A glutamate on a helix of a polyketide synthase from Mycobacteriales sits in a cluster of nanobody side chains, its negative charge met by an arginine and its oxygens by hydrogen bonds. That enzyme is our target, and the nanobody is the binder we mutate. All structures and effects here come from computational assessment of the interface, and none from experiment.

Target sequence: MFKRRRAEGGRPPLTAAVLHGWLVEQIAERVNCSPADIDSAQPFENYGLDSRAAVQLSGKLEKLVEQRLSPAILFEYQTIDDLTVHLADRLQLSAR

Starting nanobody: QVQLQESGGGLVQAGGSLRLSCAKSGRSSSVNAMGWFRQAPGKEREFVAAIRLSSGNTNYADSVKGRFTILRDKGMNTAYLQMNSLEPEDTAVYYCAAGEYVIRKESFWKFWGQGTQVTVSS

In silico complex, binder last:
Amino acid sequence: MFKRRRAEGGRPPLTAAVLHGWLVEQIAERVNCSPADIDSAQPFENYGLDSRAAVQLSGKLEKLVEQRLSPAILFEYQTIDDLTVHLADRLQLSAR
Amino acid sequence: QVQLQESGGGLVQAGGSLRLSCAKSGRSSSVNAMGWFRQAPGKEREFVAAIRLSSGNTNYADSVKGRFTILRDKGMNTAYLQMNSLEPEDTAVYYCAAGEYVIRKESFWKFWGQGTQVTVSS
């Protein structure tokens, strides 16, 4: 999978929890709220994420996971929770 | 400017049902969500349910899931809260709100109704 991450400048490897938290932070920044105010089980669309913003976020997500992703991935997995479950399985991420 | 008017509150026995309505009038380009909050005596106002007007996507507080249903009309002028299996703990003033996003924190909702009392007797 992506087992080469241990070599980068002291950053811990990507986990499902880190991915989930990162997605929460991206949405919180977009709506200008605290991460604690984000409901990770509701659709991105409820936070006003339009198609352009979804494509931009998928690009940032590609950089985070260091793999190519479909630009449509946020339309296929429409909540932070669903997207996290999908990528954790696909990338074989540890839970923590 | 947007105005919201609630109706349908009242007294109901535990286990009963009640349907609240909220009529939205006026215009604002930033409104694409309607929701319900409630405030019991001595408590903070809390989120109940919300709906995205354009899509119909919903969000519910955990305490009401499976018992309450939020609906919208096709004209996007009215939101409804169908409340089933009511308990005394549901007793509160219910407020309609309108805003841009479906988000639980009340400070993000721009427009508010005057409230309608729901009282659930045991």
């Amino acid at each position: 999978m992506f087992k080469r991450r241990r070599a980068e400048g002291g950053r811990p490897p990507l986990t499902a929890a880190v991915l989930h938290g990162w997605l929460v932070e991206q949405i919180a920044e977009r709506v200008n709220c605290s991460p604690a105010d984000i409901d990770s089980a509701q659709p991105f669309e409820n936070y006003g994420l339009d198609s352009r913003a979804a494509v931009q976020l998928s690009g940032k997500l590609e950089k985070l996971v260091e793999q190519r992703l479909s630009p449509a991935i946020l339309f296929e997995y429409q909540t932070i929770d669903d997207l996290t479950v999908h990528l954790a399985d696909r990338l074989q991420l540890s839970a923590r | 400017q947007v105005q919201l008017q609630e109706s349908g509150g009242g007294l109901v026995q535990a286990g009963g049902s009640l349907r609240l309505s909220c009529a939205k009038s006026g215009r604002s380009s930033s409104v694409n969500a309607m929701g319900w909050f409630r405030q019991a005596p001595g408590k903070e106002r809390e989120f109940v349910a919300a709906i995205r007007l354009s899509s119909g996507n919903t969000n519910y507080a955990d305490s009401v899931k499976g018992r309450f249903t939020i609906l919208r009309d096709k004209g996007m002028n009215t939101a409804y809260l169908q409340m089933n299996s009511l308990e005394p703990e549901d007793t509160a003033v219910y407020y309609c709100a309108a805003g841009e996003y479906v988000i639980r924190k009340e400070s993000f909702w721009k427009f508010w109704g005057q409230g309608t009392q729901v009282t659930v007797s045991s």

Residues are numbered sequentially along each chain, with no antibody numbering scheme. The glutamate is the target's Glu45, and it faces the binder's CDR2 loop. CDR3 runs past the target's Gln42 and Asn46, covers a patch formed by Val31, Cys33 and Tyr47, and pairs positive charges with Asp37 and Asp39. Each variant is made from the parent sequence, meaning the best design so far, and is compared with it.

## Positions 101 and 103

We begin in CDR3, changing tyrosine 101 to histidine and isoleucine 103 to glycine. The tyrosine lies against the target's Val31, Tyr47 and Gly48, and the isoleucine against Cys33 and Tyr47. With both mutations, the binder is predicted to hold the target far less tightly.

The variant has no reliable pose. Together the mutations remove much of the nonpolar surface covering the Tyr47 patch, a plausible cause, though this pair alone cannot divide the blame.

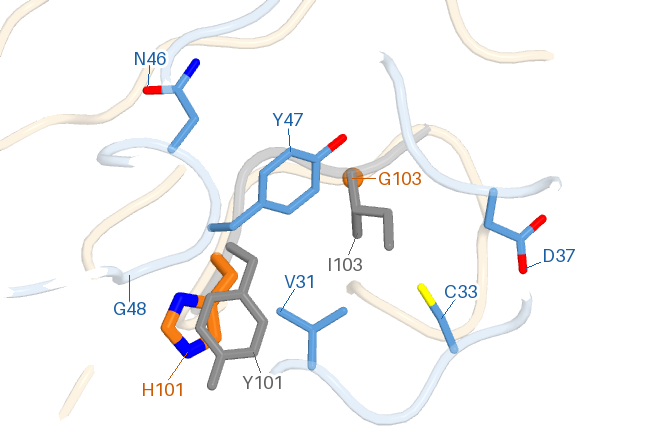
Histidine 101 and glycine 103 laid onto the parent's pose near target Val31, Cys33 and Tyr47, with old side chains gray, new ones orange and target residues blue. In every panel, a dashed line is a polar contact in that particular model; the text follows the consensus of the predictions, so the two can differ.

## Position 101

Next comes tyrosine 101 to histidine alone, replacing the ring that rests on target Val31, Tyr47 and Gly48. Relative to the parent sequence, this makes the predicted interaction weaker.

Again the pose is uncertain. Histidine is smaller and more polar, so it probably covers this patch less well. The milder loss suggests that glycine 103 adds harm of its own in the double mutant.

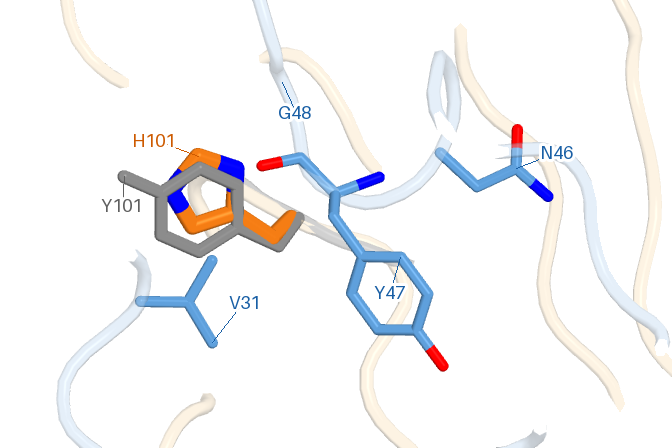
Tyrosine 101 to histidine beside target Val31, Tyr47 and Gly48.

## Position 57

In CDR2, we change asparagine 57 to arginine. The asparagine touches the target's Pro43 and hydrogen bonds to Glu45. The mutation is computed to be unfavorable for binding.

No dependable pose emerges. A positive charge near a glutamate sounds attractive, but the binder's Arg52 already supplies one, and another long side chain may not fit.

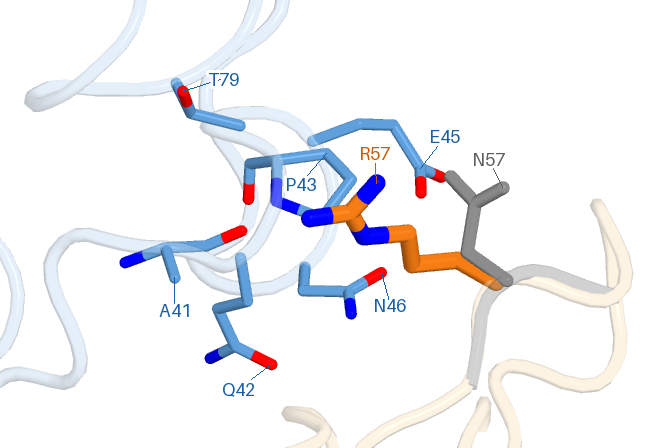
Asparagine 57 to arginine, overlaid on the parent's pose near target Pro43, Glu45 and Asn46.

## Position 102

This variant changes valine 102 to isoleucine in CDR3. The valine's backbone hydrogen bonds to the target's Gln42 and to the backbone of Asn46, and its side chain rests on Asn46. Predicted binding is stronger than that of the parent sequence.

Isoleucine keeps those contacts and also packs against Gln42. Elsewhere, the backbone of binder Thr58 gains a hydrogen bond to Asn46, while Phe108 slips off target Asn32. Isoleucine branches at the beta carbon just as valine does, so it likely preserves the loop's shape while filling more space. It joins the parent sequence.

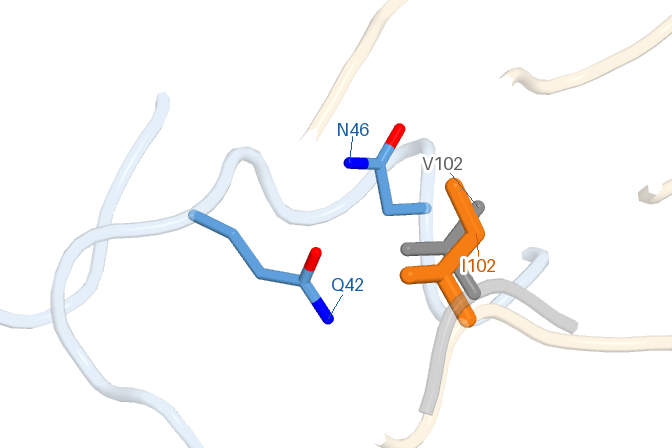
Valine 102 to isoleucine beside target Gln42 and Asn46.

## Position 102 and charge

Now we change isoleucine 102, nestled against target Gln42 and Asn46, to arginine. Against this target, that makes for a much worse binder in the model.

The variant cannot be placed with confidence. A long, charged side chain is probably hard to accommodate where the two backbones come close enough to hydrogen bond.

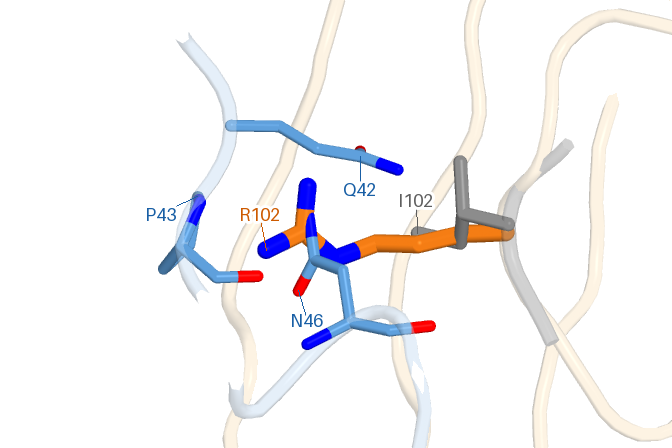
Isoleucine 102 to arginine, overlaid on the parent's pose near target Gln42, Pro43 and Asn46.

## Positions 52 and 108

Here we change arginine 52 to lysine and phenylalanine 108 to asparagine. The arginine forms a salt bridge with target Glu45, hydrogen bonds to its backbone and packs against both it and Asn46. The phenylalanine, in CDR3, rests on Cys33. The pair is expected to yield a looser binder.

Lysine keeps the packing but loses the salt bridge and hydrogen bond, and Asn108 only grazes the target. Binder Ser54 picks up a hydrogen bond to Glu45, but Thr58 loses its bond to Asn46. The weakened hold on Glu45 is a likely contributor, though either mutation could matter.

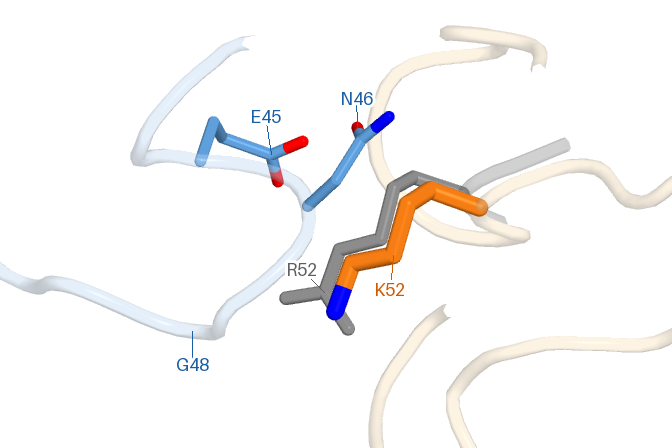
Arginine 52 to lysine beside target Glu45, Asn46 and Gly48.

## Positions 102 and 104

We change isoleucine 102 to leucine and arginine 104 to glutamate. The isoleucine contacts target Gln42 and Asn46, and the arginine forms a salt bridge with Asp39. With these mutations, the modelled binder grips the target far less tightly.

Leucine stays on Asn46 but lets go of Gln42, and the Asp39 salt bridge disappears. Binder Lys105 gains a salt bridge to Asp37, while Arg52 and Ser55 lose contacts with Glu45. An acid near Asp39 should be repelled, but the leucine could also explain the loss.

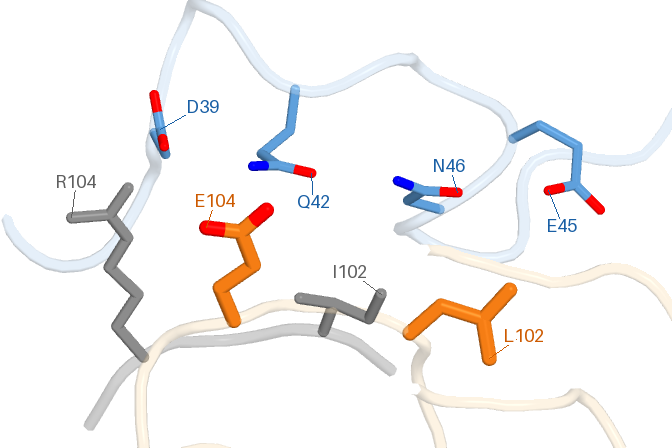
Leucine 102 and glutamate 104 near target Asp39, Gln42 and Asn46.

## Positions 102 and 108

This time isoleucine 102 to leucine comes with phenylalanine 108 to glutamine, replacing the side chains on target Gln42 and Asn46 and on Cys33, respectively. Relative to the parent sequence, the computed interaction is weaker.

Leucine keeps the backbone hydrogen bonds but no longer packs on Gln42, and Gln108 merely brushes the target. Binder Ile103 leaves Cys33, and Thr58 loses its bond to Asn46. New hydrogen bonds from binder Ser54 and Asn57 apparently do not compensate.

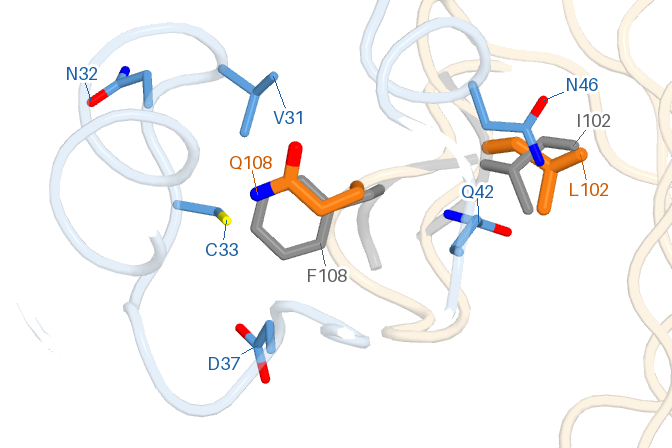
Leucine 102 and glutamine 108 near target Asn32, Cys33, Gln42 and Asn46.

## Position 102 and branching

Changing only isoleucine 102 to leucine leaves the same atoms, differently arranged, next to target Gln42 and Asn46. The mutation is predicted to be strongly unfavorable for binding.

There is no trustworthy pose. Leucine branches one carbon farther out than valine or isoleucine, which suggests that shape matters here beyond hydrophobicity. It could account for the losses in both leucine pairs, so neither partner is shown to be harmful. Why the pair with Gln108 suffers less is unclear.

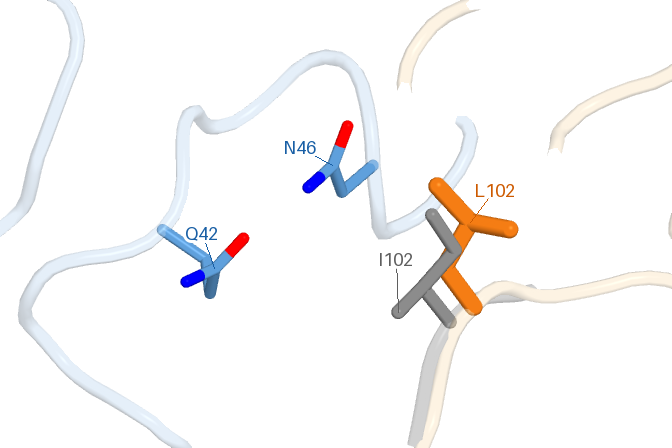
Isoleucine 102 to leucine beside target Gln42 and Asn46.

## Position 55

Back in CDR2, we change serine 55 to threonine. The serine hydrogen bonds to target Glu45 and packs against it. This variant's predicted binding is about on par with that of the parent sequence.

Threonine makes the same contacts, although binder Asn57 drifts off Pro43. The hydroxyl seems to do the work, with the extra methyl merely tolerated. The parent keeps its serine.

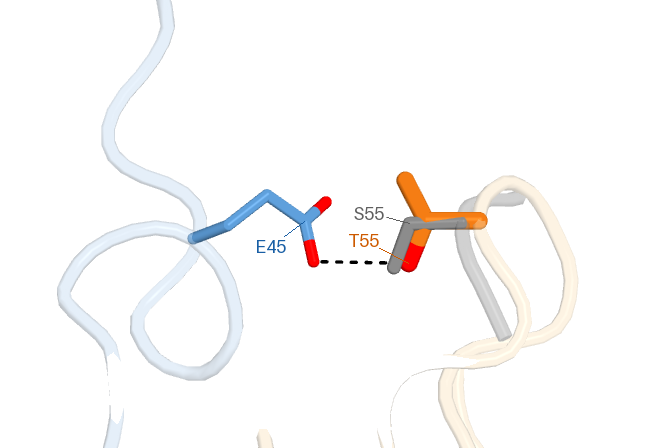
Serine 55 to threonine beside target Glu45.

## Histidines at 102 and 108

We change both isoleucine 102 and phenylalanine 108 to histidine. The former sits on target Gln42 and Asn46, the latter on Cys33. In the model, this makes for a much worse binder.

The pose is unresolved. A polar ring may be a poor replacement for the branched side chain at 102, but this variant cannot separate the two effects.

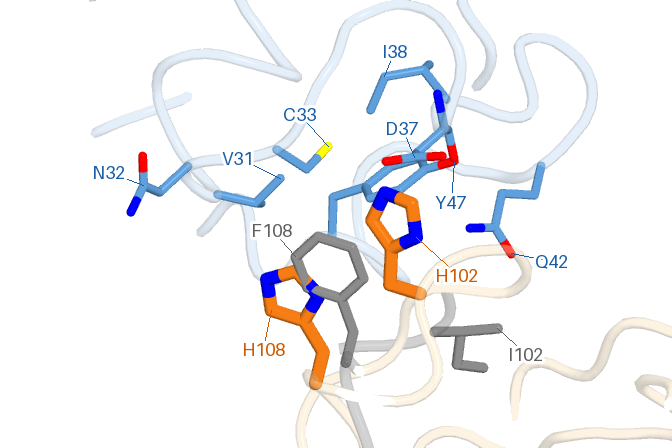
Histidines 102 and 108, overlaid on the parent's pose near target Asn32, Cys33 and Gln42.

## Positions 59 and 105

Next we change asparagine 59 to glutamine in CDR2 and lysine 105 to tyrosine in CDR3. The asparagine hydrogen bonds to target Asp39 and Gln42, while the lysine is only in glancing contact with Asp37 in this parent. Together the mutations are expected to yield a far looser binder.

No convincing pose is found. Glutamine may overshoot the asparagine's partners, and tyrosine removes a positive charge from an acidic neighborhood. Either could be responsible.

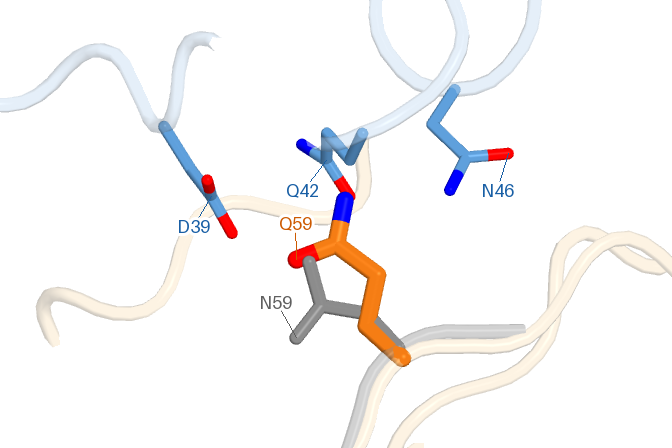
Asparagine 59 to glutamine, overlaid on the parent's pose near target Asp39, Gln42 and Asn46.

## Position 52

Now we change arginine 52 to lysine by itself, at the salt bridge to target Glu45. With this mutation, the binder is predicted to bind much less tightly.

The pose is uncertain, but the earlier lysine variant offers a clue, since it lost the polar contacts to Glu45. Arginine's broad guanidinium group can probably engage side chain and backbone together in a way lysine's amine cannot. The contacts do not explain why adding Asn108 softens the loss.

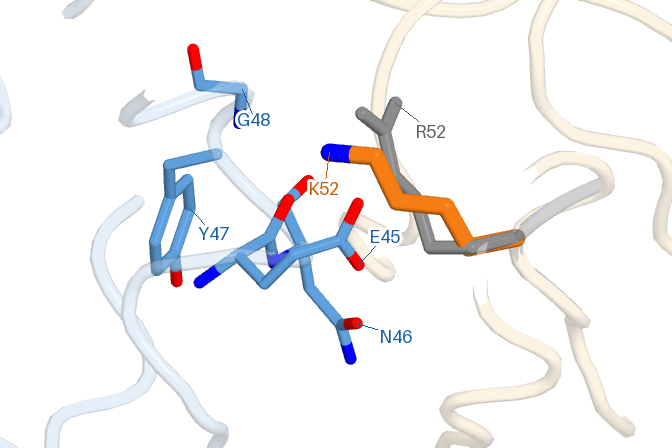
Arginine 52 to lysine, overlaid on the parent's pose near target Glu45 and Asn46.

## Position 57 revisited

We change asparagine 57 to serine, replacing the amide that touches target Pro43 and hydrogen bonds to Glu45. Relative to the parent sequence, the predicted interaction becomes stronger.

Serine packs against Glu45 and hydrogen bonds to Asn46, while binder Arg52 loses its packing on Asn46. Given the arginine result, this looks like a tight spot that suits a small polar group. Ser57 is carried forward.

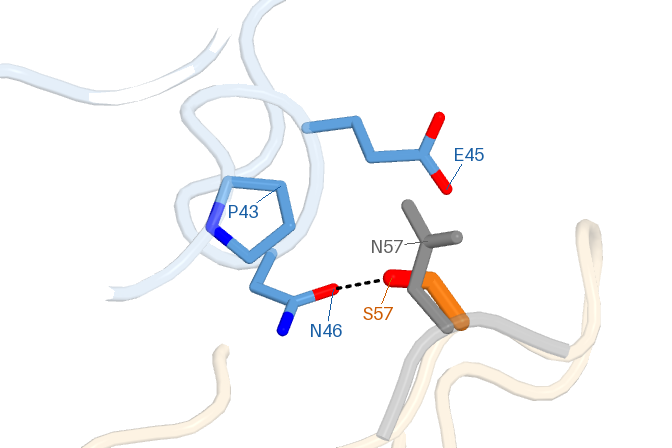
Asparagine 57 to serine beside target Pro43, Glu45 and Asn46.

## Position 102 and a ring

Here we change isoleucine 102 to histidine alone, again at the contact with target Gln42 and Asn46. The mutation is computed to be very unfavorable for binding.

The variant finds no clear pose. Like arginine and leucine, histidine lacks a beta branch, which supports the idea that this position needs one. It may be enough to explain the earlier double histidine result.

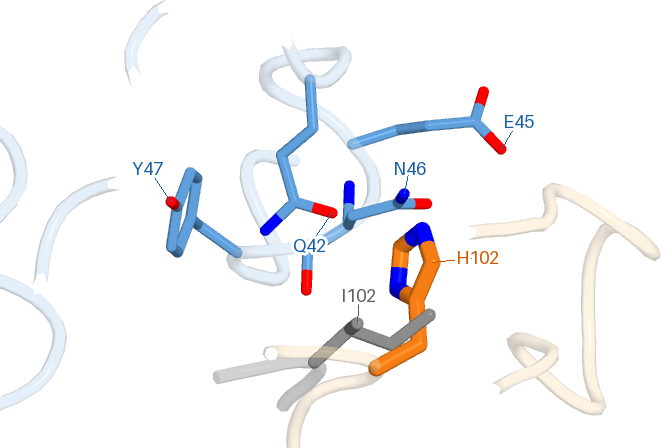
Isoleucine 102 to histidine, overlaid on the parent's pose near target Gln42 and Asn46.

## Positions 101 and 108

This variant changes tyrosine 101 to histidine and phenylalanine 108 to tryptophan. The tyrosine covers target Val31, Tyr47 and Gly48, and the phenylalanine touches Cys33. Predicted binding is far weaker than that of the parent sequence.

No pose is reliable. Histidine 101 is already unfavorable in an earlier parent, and the bulky tryptophan may add crowding, though it is never tested alone.

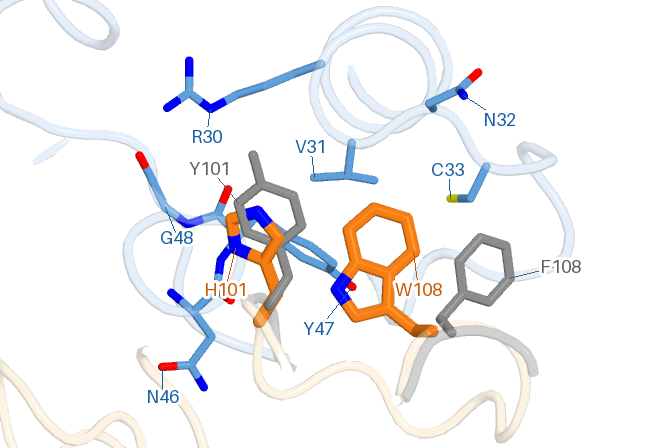
Histidine 101 and tryptophan 108, overlaid on the parent's pose near target Val31, Cys33 and Tyr47.

## Positions 32 and 108

We change the binder's asparagine 32 to leucine and phenylalanine 108 to glutamine. The asparagine, in CDR1, has no consistent contact with the target, while the phenylalanine rests on target Cys33. The pair makes for a better binder in the model.

Leu32 also makes no lasting contact, and Gln108 only skims the target's Val31, Asn32 and Cys33. Binder Arg52 shifts its packing from Glu45 to Asn46, and Ile102 stops packing on Gln42. These contacts do not explain the gain, and neither mutation can be credited alone. Both are kept.

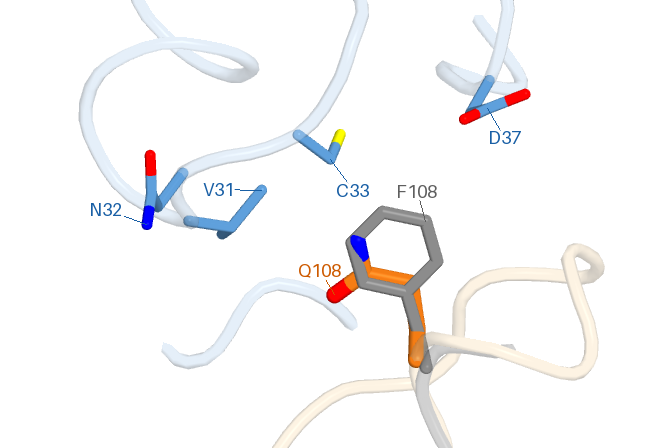
Phenylalanine 108 to glutamine beside target Val31, Asn32, Cys33 and Asp37.

## What the target asks of a binder

That variant is the best design overall. It carries Leu32, Ser57, Ile102 and Gln108, has a confidently modelled interface, and is predicted to bind far better than the starting nanobody.

Final sequence: QVQLQESGGGLVQAGGSLRLSCAKSGRSSSVLAMGWFRQAPGKEREFVAAIRLSSGSTNYADSVKGRFTILRDKGMNTAYLQMNSLEPEDTAVYYCAAGEYIIRKESQWKFWGQGTQVTVSS

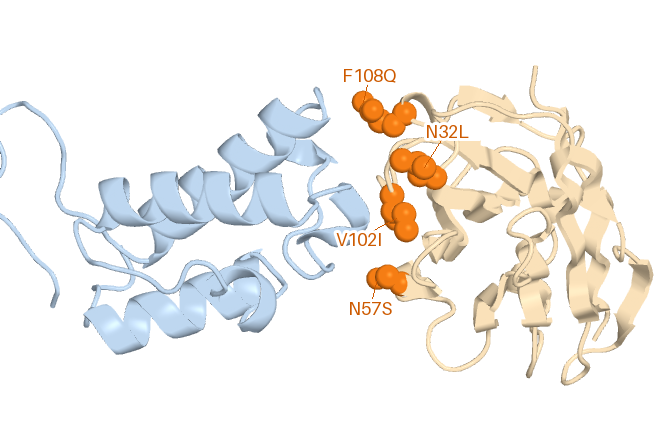
The final complex, with the target pale blue, the binder pale orange and the side chains that differ from the start as orange spheres.

Around the target's Glu45 and Asn46, the predictions favor arginine at binder position 52, a hydroxyl at 55 and a small serine at 57. Arg52 retains its hydrogen bond to the Glu45 backbone in the final model, although the salt bridge is no longer evident. At 102, where the binder's backbone bonds to Gln42 and Asn46, they favor a beta-branched hydrophobic residue, with isoleucine ahead of valine.

Tyr101 and Ile103 cover the target's Val31 and Tyr47 patch, which appears to prefer substantial nonpolar surface. Binder Asn59 and Arg104 meet Asp39, and Lys105 lies against Asp37. These are sensible to keep, though they are only ever changed in pairs. Position 108 need not be aromatic, at least alongside Leu32.

The predictions argue against lysine at 52, arginine at 57, histidine at 101, and leucine, histidine or arginine at 102. On this surface, even a swap that preserves charge or size can be costly when it changes shape.